# Mutating a nanobody against a Fluviispira N-acetyltransferase

The target is an N-acetyltransferase from Fluviispira: MFEQFENCILNGHLVTLRPLVLKDEEALIGCFSIDYFKYFPIHYVSSKEVVSNAIERKLKNISMPFLIIENKSSKAIGMTSFANVRLHDKSLEIGSTFIENHYQKLGYNVECKLLLLQYLFENLSMNRIEFKADKLNTKSNLAMEKLGFVKEGVFRNHMIMPDGRLRDSVYYSVIKEEWPQTKRIIIDRFNKKLSQYHN

The starting nanobody, numbered sequentially along its chain: EVQLVESGGGLVQAGGSLRLSCAASGFTGPFRTAYWYRQAPGKEREWVAAIHKGGSTEYADSVKGRFTISRDNSKNTVYLQMNSLKPEDTAVYYCNVLDFTDGGYYYYYWGQGTQVTVSS

Co-folded model of the target and the binder:
Amino acid sequence: MFEQFENCILNGHLVTLRPLVLKDEEALIGCFSIDYFKYFPIHYVSSKEVVSNAIERKLKNISMPFLIIENKSSKAIGMTSFANVRLHDKSLEIGSTFIENHYQKLGYNVECKLLLLQYLFENLSMNRIEFKADKLNTKSNLAMEKLGFVKEGVFRNHMIMPDGRLRDSVYYSVIKEEWPQTKRIIIDRFNKKLSQYHN
Amino acid sequence: EVQLVESGGGLVQAGGSLRLSCAASGFTGPFRTAYWYRQAPGKEREWVAAIHKGGSTEYADSVKGRFTISRDNSKNTVYLQMNSLKPEDTAVYYCNVLDFTDGGYYYYYWGQGTQVTVSS
């Protein structure tokens, strides 16, 4: 299922994305924190667990994981994934994203989204890319709205979290007809982050 | 119906040892990963140790060198050997098990907990 993504290497200004491999568990030790997974349906306790579970999910055709690399240092700074891949309908979800605290709010995640969405809409001619977040994750929900993603709804009692809480999930999307405008919004936001934090 | 039952808690003096057990039933084979967590009164639940299907282990810094997690896959049982116990180890200890379904969903299962009290 994911063979078309095996050679997907996306080079940006701040970051490079490439397929995750098992050896990356060592590269992620230095940037791992249990706190990054507060709103994840799995509470990971180590980078080994993160990577081994991501590779197993790939082998089961459930999700395709990517490593996020900071270009300046060549250091692994996080991970993201494609999930719910429907090749016939040309639709998928981007999720399971974390970035080390030091790199948050500085434009790294914005560029990750730009690189992925540009690849998906412009190279693969996708029709729809979706995202979801725990309703309680206000930072993630606000970030998606600021990128111009369209809120489609709230899935009530969507999943049972590791601590037993019933999670409501907020769903967002971008469709191919919107991509030129959404791309502009993301580029403008990225350029502001560059101006503020990378001069 | 998966069930996890912890046992082996109790009262022990500082410097002593306890061995906790977590018996898992309702699985058709070895579970993927098992964890021990603990929760002291008024505090958030915190991770203590993990053991994966292949036997590799991880520990929180606060217990490394004192606690040992192990598993017996033939009995689907997880153990926590706690040595050199300190009063700050006083908590309810919870067993937690992660497994994947064939559809790629994963479920956490929690036990009811066992009390460990370490007196000074």

Every structure and binding outcome here comes from computation rather than experiment.

## S56D and L98R

Together, S56D and L98R seem to help predicted binding. In the nanobody's CDR2, S56 has no steady partner, whereas D56 forms a salt bridge with the target's K48. In CDR3, L98 only grazes the target's E49 and N53, whereas R98 forms a salt bridge with E49. Each new charge meets an opposite one, though their separate contributions are unknown. This design becomes the reference.

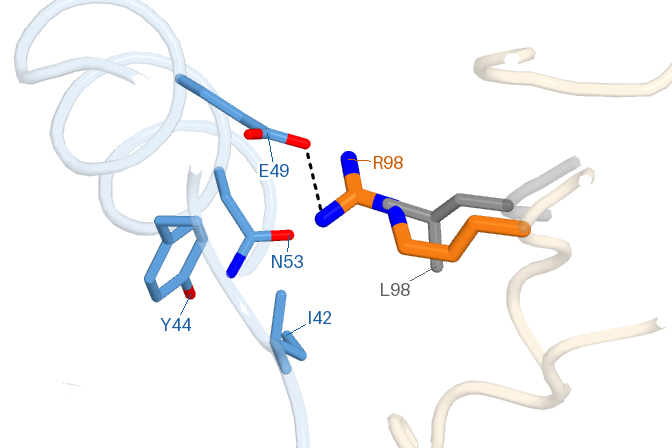
L98R near the target's I42, Y44, E49 and N53, with the old side chain in gray, the new one in orange and target residues in blue. In every panel, a dashed line is a polar contact in that particular model; the text goes by what most predictions agree on, which may be fewer bonds.

## Y106F and Y108S

With Y106F and Y108S in place, predicted binding falls sharply. Both CDR3 tyrosines rest against the target's I42 in the reference. Y106 also contacts and hydrogen-bonds to the target's N53, while Y108 touches P162 and hydrogen-bonds to the backbone of H43. The mutations remove a hydroxyl at one site and a ring at the other, and the variant cannot be placed reliably on the target. The pair is dropped.

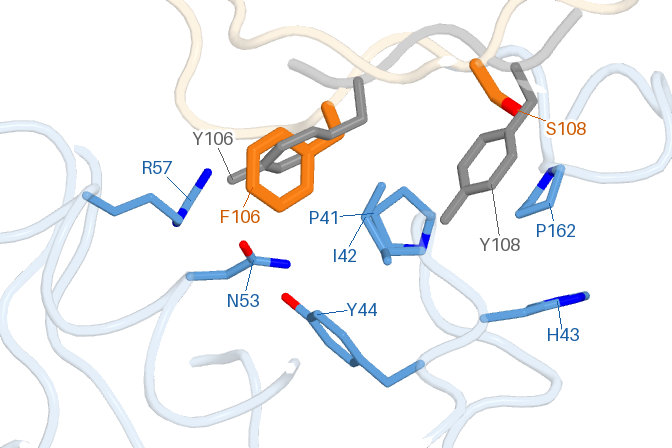
Y106F and Y108S with the target's P41, I42, H43, Y44, N53, R57 and P162.

## Y106F

Built from the reference, the Y106F variant is predicted to be the weaker binder. Phenylalanine keeps the ring that lies against the target's I42 but lacks the hydroxyl for a hydrogen bond to N53. Its binding position is uncertain, which suggests that the ring alone is not enough. The loss is smaller than with the double mutant, so Y108S probably does harm of its own there. Y106 stays.

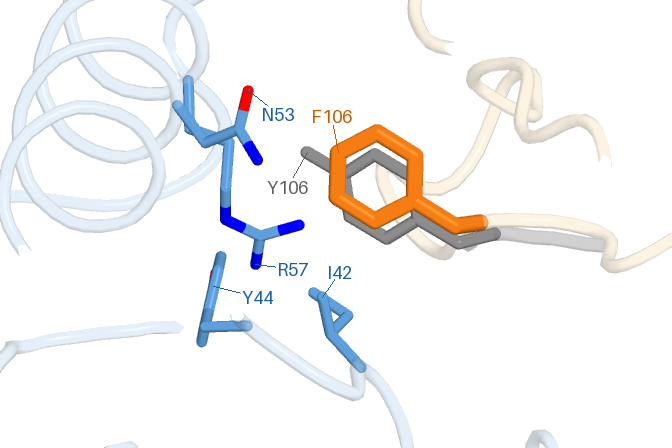
Y106F beside the target's I42, Y44, N53 and R57.

## R98K

Introduced into CDR3, R98K leaves predicted affinity about the same. Lysine forms a salt bridge with the target's E49, just as arginine does. At this stage, the positive charge appears to matter more than the group that carries it. With no clear gain, the reference keeps R98.

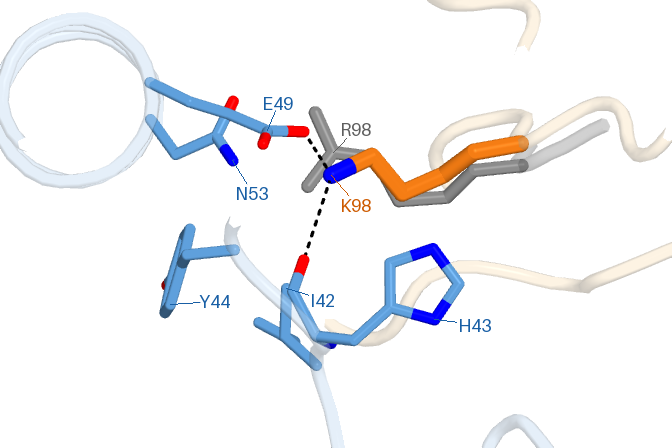
R98K among the target's I42, H43, Y44, E49 and N53.

## A50L and E58Y

After A50L and E58Y, the modelled interface is plausibly less stable. In the reference's CDR2, A50 just brushes the target's V45, and E58 hydrogen-bonds to its S46. Both replacements are bulkier, and no dependable binding geometry emerges. Crowding or loss of the S46 bond could be responsible, but the two mutations cannot be told apart. Neither is kept.

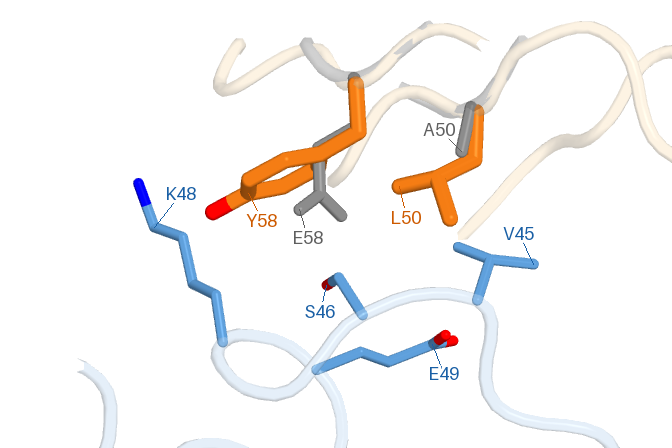
E58Y and A50L, with the variant laid onto the earlier design's pose, near the target's V45, S46, K48 and E49.

## G103S

G103S seems to help predicted binding a great deal. Its own contacts do not explain why: G103 in CDR3 skims the target's I62, and S103 has no steady partner.

The changes come elsewhere. The nanobody's R98 gains a hydrogen bond to the target's H43 backbone, D102 gains a salt bridge with K60, and Y106 settles against P41. Meanwhile, the nanobody's F100 loses contact with K60, Y106 stops packing against N53, and Y108 gives up its bond to H43. Serine is less flexible than glycine and may steer the loop into a more favorable shape. This design is the new reference.

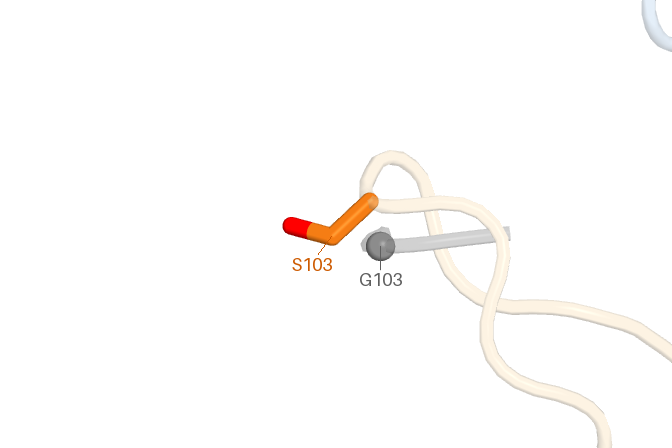
G103S, with no target residue close enough to be drawn.

## F100V

With F100V in place, predicted binding drops steeply. F100 in CDR3 lies across the target's E56, R57 and I62. A broad ring can cover the hydrocarbon stems of charged side chains as well as a nonpolar neighbor, and valine is probably too short to do so. The variant has no well-defined position on the target, and F100 is retained.

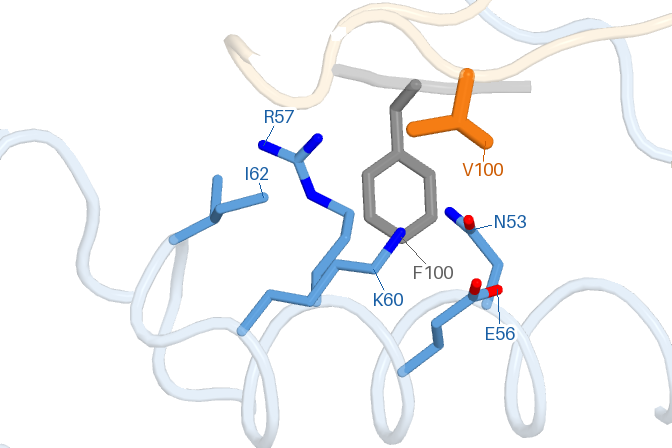
F100V facing the target's N53, E56, R57, K60 and I62.

## R98L and F100E

The variant with R98L and F100E is predicted to bind far more weakly than the reference. In CDR3, R98 contacts the target's I42, hydrogen-bonds to the H43 backbone and pairs with E49, while L98 keeps only a faint touch on I42. E100 trades the ring's packing for a salt bridge with the target's K60, but also brings a negative charge close to E56.

The nanobody's D102 loses its own bridge to K60, so that pairing has merely changed hands, and Y108 switches its hydrogen bond from the target's P41 backbone to that of H43. Lost contacts and charge repulsion may both contribute. The pair is set aside.

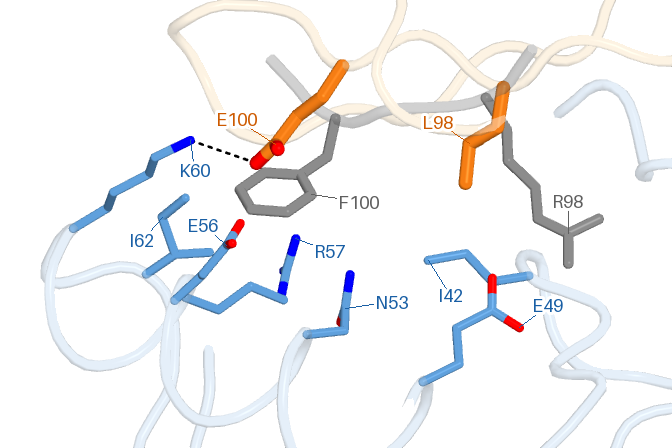
F100E and R98L with the target's I42, E49, N53, E56, R57, K60 and I62.

## D102W

Introduced into CDR3, D102W severely compromises predicted affinity. D102 forms a salt bridge with the target's K60, which a large, neutral tryptophan cannot reproduce. The modelling settles on no clear arrangement for the complex, so the cost could come from the missing charge, the added bulk or both. The reference keeps D102.

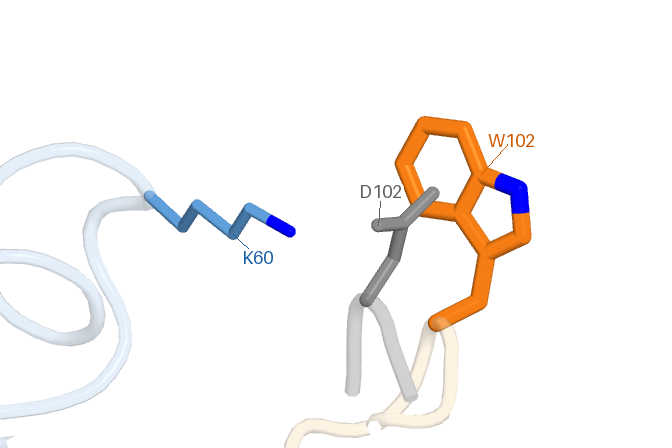
D102W next to the target's K60.

## H52L and Y108G

After H52L and Y108G, the modelled interface is plausibly much less stable. In CDR2, H52 makes only glancing contact with the target's K48 and E49, and L52 sits more firmly against E49. In CDR3, Y108 hydrogen-bonds to the target's P41 backbone and leans on P162, while G108 holds no lasting contact.

The nanobody's F100 gains contact with the target's K60, but the R98–H43 hydrogen bond and D102–K60 salt bridge disappear. Removing the tyrosine is the likelier cause, although this design does not isolate it. Neither mutation carries forward.

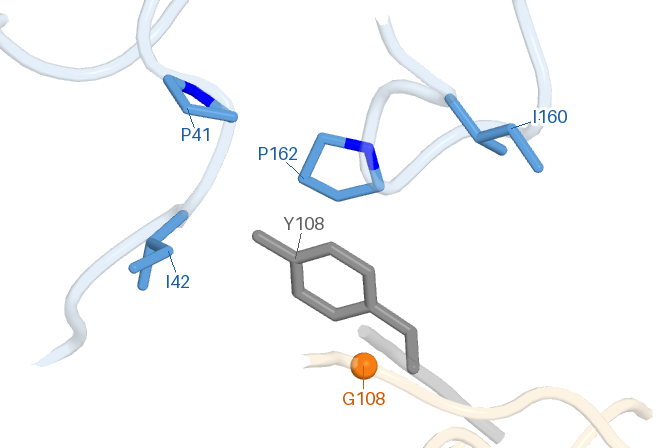
Y108G near the target's P41, I42, I160 and P162.

## Y106M

Y106M seems to hurt predicted binding badly. In the current reference, this CDR3 tyrosine nestles against the target's P41, I42 and R57 and hydrogen-bonds to Y44, N53 and R57. Methionine offers nonpolar bulk without a flat ring or a hydroxyl, and the variant's placement becomes unreliable. Together with Y106F, this suggests that the site needs polar bonding as well as packing. Y106 remains.

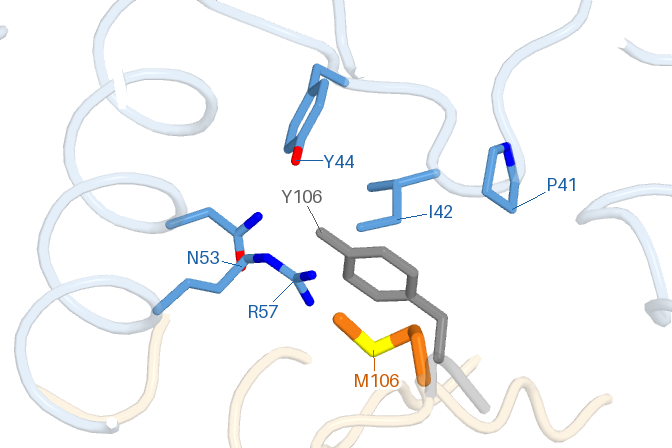
Y106M among the target's P41, I42, Y44, N53 and R57.

## D56E

With D56E in place, predicted binding falls a long way. D56 in CDR2 both rests against the target's K48 and forms a salt bridge with it. Glutamate has the same charge and just one more methylene, yet no convincing binding mode is found. The contacts do not account for so large a loss, though the longer, more flexible side chain may fit poorly. D56 stays.

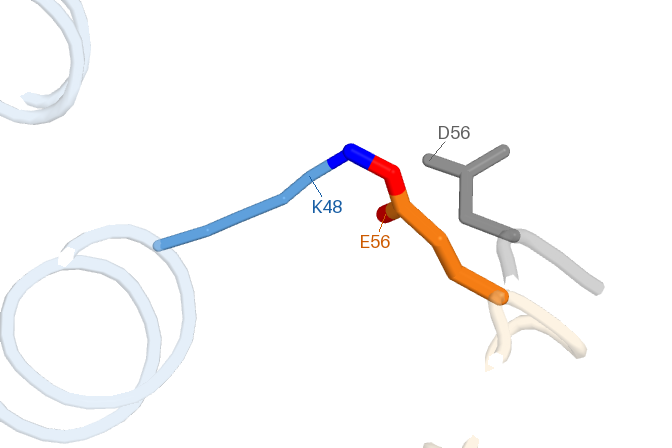
D56E beside the target's K48.

## Y35W

The Y35W variant is expected to be a much weaker binder than the reference. Y35 in CDR1 presses against the target's V45 and E49 and hydrogen-bonds to E49. Tryptophan is also aromatic, but it is wider and puts its hydrogen-bond donor in a different place, so it probably cannot do both jobs. Where this variant would sit is unclear, and it is discarded.

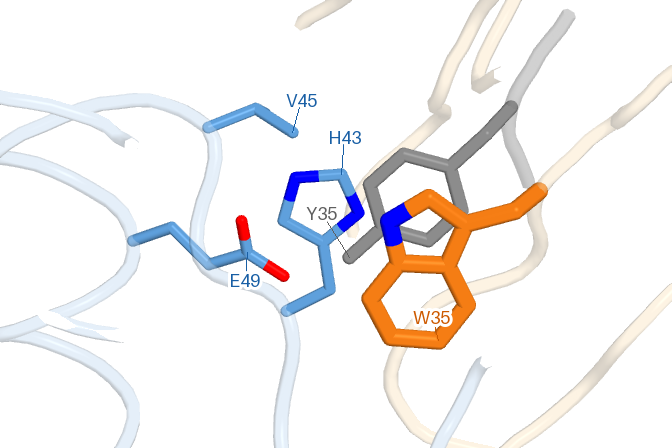
Y35W near the target's H43, V45 and E49.

## E58L and R98L

Introduced together, E58L and R98L greatly reduce predicted affinity. E58 in CDR2 hydrogen-bonds to the target's S46 and lies against K48, while R98 in CDR3 engages I42, the H43 backbone and E49. Leucine side chains can make neither the hydrogen bonds nor the salt bridge, and the complex cannot be modelled with confidence. Both sites plausibly prefer polar residues, though their shares of the loss are unknown. The reference is unchanged.

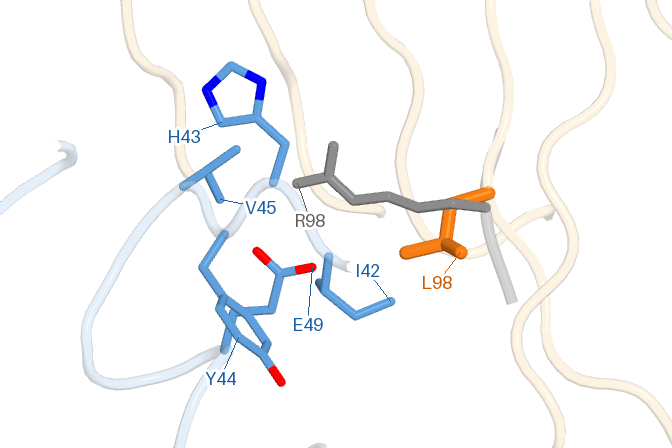
R98L with the target's I42, H43, Y44, V45 and E49.

## F100L

After F100L, the modelled interface is plausibly less stable. Where F100 in CDR3 spans the target's E56, R57 and I62, leucine reaches only E56. The nanobody's R98 also loses its hydrogen bond to the target's H43 backbone. The setback is milder than with valine, consistent with a site that rewards nonpolar surface and reach. F100 is kept.

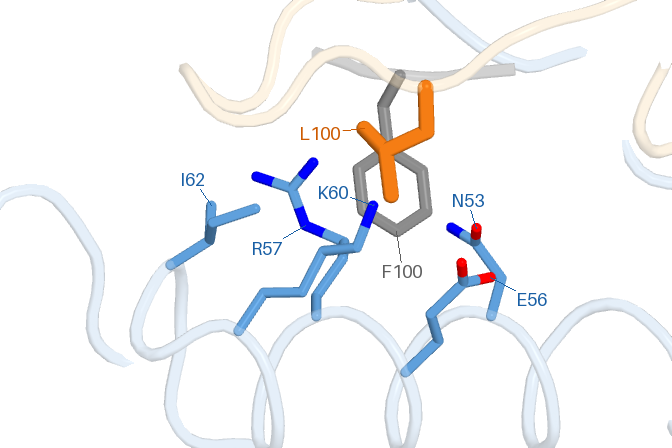
F100L facing the target's N53, E56, R57, K60 and I62.

## T101F and Y106T

T101F and Y106T together seem very damaging to predicted binding. In CDR3, T101 only just meets the target's I62, and phenylalanine adds considerable bulk there. T106 retains a hydroxyl but is probably too short to replace tyrosine's packing around the target's P41, I42 and R57 or its hydrogen bonds. No trustworthy pose results. Earlier mutations make position 106 the main suspect, leaving the effect of T101F unknown. Both are dropped.

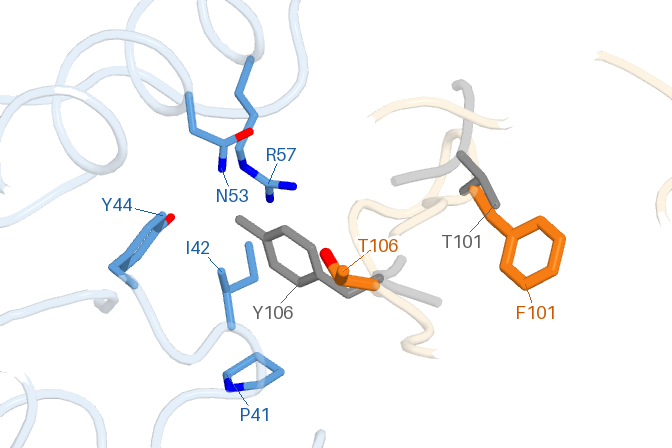
Y106T and T101F with the target's P41, I42, Y44, N53 and R57.

## Y108M

With Y108M in place, predicted binding declines markedly. Y108 in CDR3 lies against the target's P162 and hydrogen-bonds to the P41 backbone. Methionine lacks both the aromatic face that suits proline and the hydroxyl, and the variant's position is left in doubt. This mutation stands alone, giving firmer evidence than the serine and glycine designs that the tyrosine matters. Y108 stays.

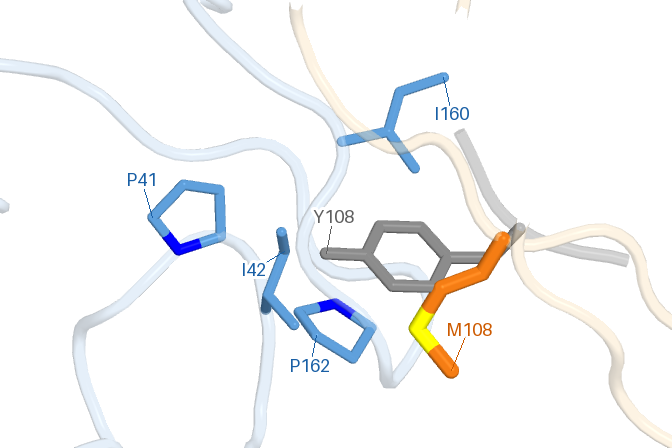
Y108M near the target's P41, I42, I160 and P162.

## T33N

Built from the reference, the T33N variant is predicted to be a far stronger binder. Neither threonine nor asparagine at this CDR1 position touches the target steadily, so direct contacts offer no explanation. Elsewhere, the nanobody's H52 now packs against the target's K48, and Y108 moves its hydrogen bond from the P41 backbone to that of H43. Asparagine may act indirectly by adjusting the neighboring loops. The mutation joins the reference.

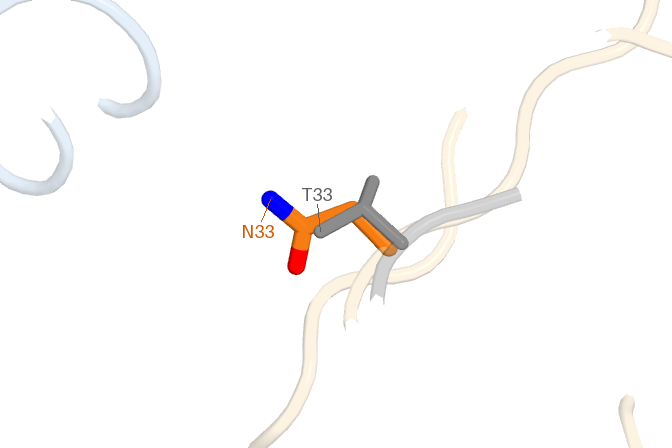
T33N, with no target residue near enough to be drawn.

## The resulting nanobody

The best design carries T33N, S56D, L98R and G103S. Its interface is modelled with confidence, and its predicted binding is far better than that of the starting nanobody.

Its sequence is: EVQLVESGGGLVQAGGSLRLSCAASGFTGPFRNAYWYRQAPGKEREWVAAIHKGGDTEYADSVKGRFTISRDNSKNTVYLQMNSLKPEDTAVYYCNVRDFTDSGYYYYYWGQGTQVTVSS

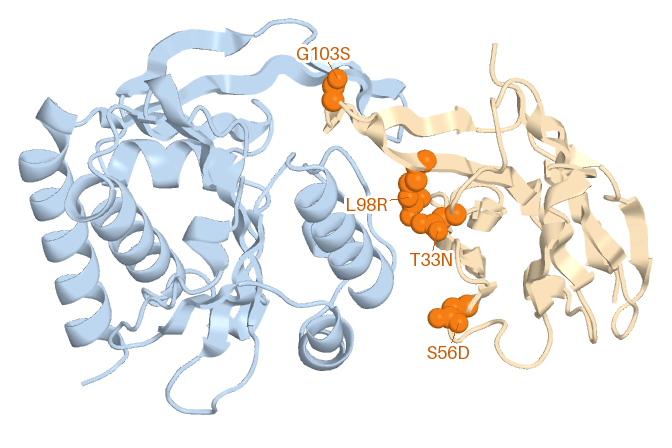
The whole final complex, with the target in pale blue, the nanobody in pale orange and side chains that differ from the start as orange spheres.

## What this target wants from a binder

The predictions favor aromatic side chains at four nanobody positions. Y106 covers the target's P41, I42 and R57 while hydrogen-bonding to Y44, N53 and R57. Y108 sits against I42 and P162 and bonds to the H43 backbone. Y35 engages V45 and E49, and F100 spans N53, E56, R57 and I62. The tyrosines appear to suit sites that combine packing with polar bonding, while position 100 seems to need a broad nonpolar face.

They also favor complementary charges: aspartate at 56 for the target's K48, aspartate at 102 for K60, and a positive residue at 98 for E49. Lysine matches arginine at 98, but that comparison precedes arginine's added bond to H43. The nanobody's E58 bonds to the target's S46 and is changed only in pairs. Its R32, W47, G104 and W110 contact the target's E56, V45, R57 and P162 respectively, and remain untested.

Finally, the predictions favor N33 and S103, which bring large gains without steady target contacts, perhaps by shaping the loops. They argue against shrinking the CDR3 aromatics, placing a negative charge beside the target's E56, or trading charged contacts for nonpolar bulk. Even conservative swaps such as Y106F, D56E and Y35W are predicted to weaken binding.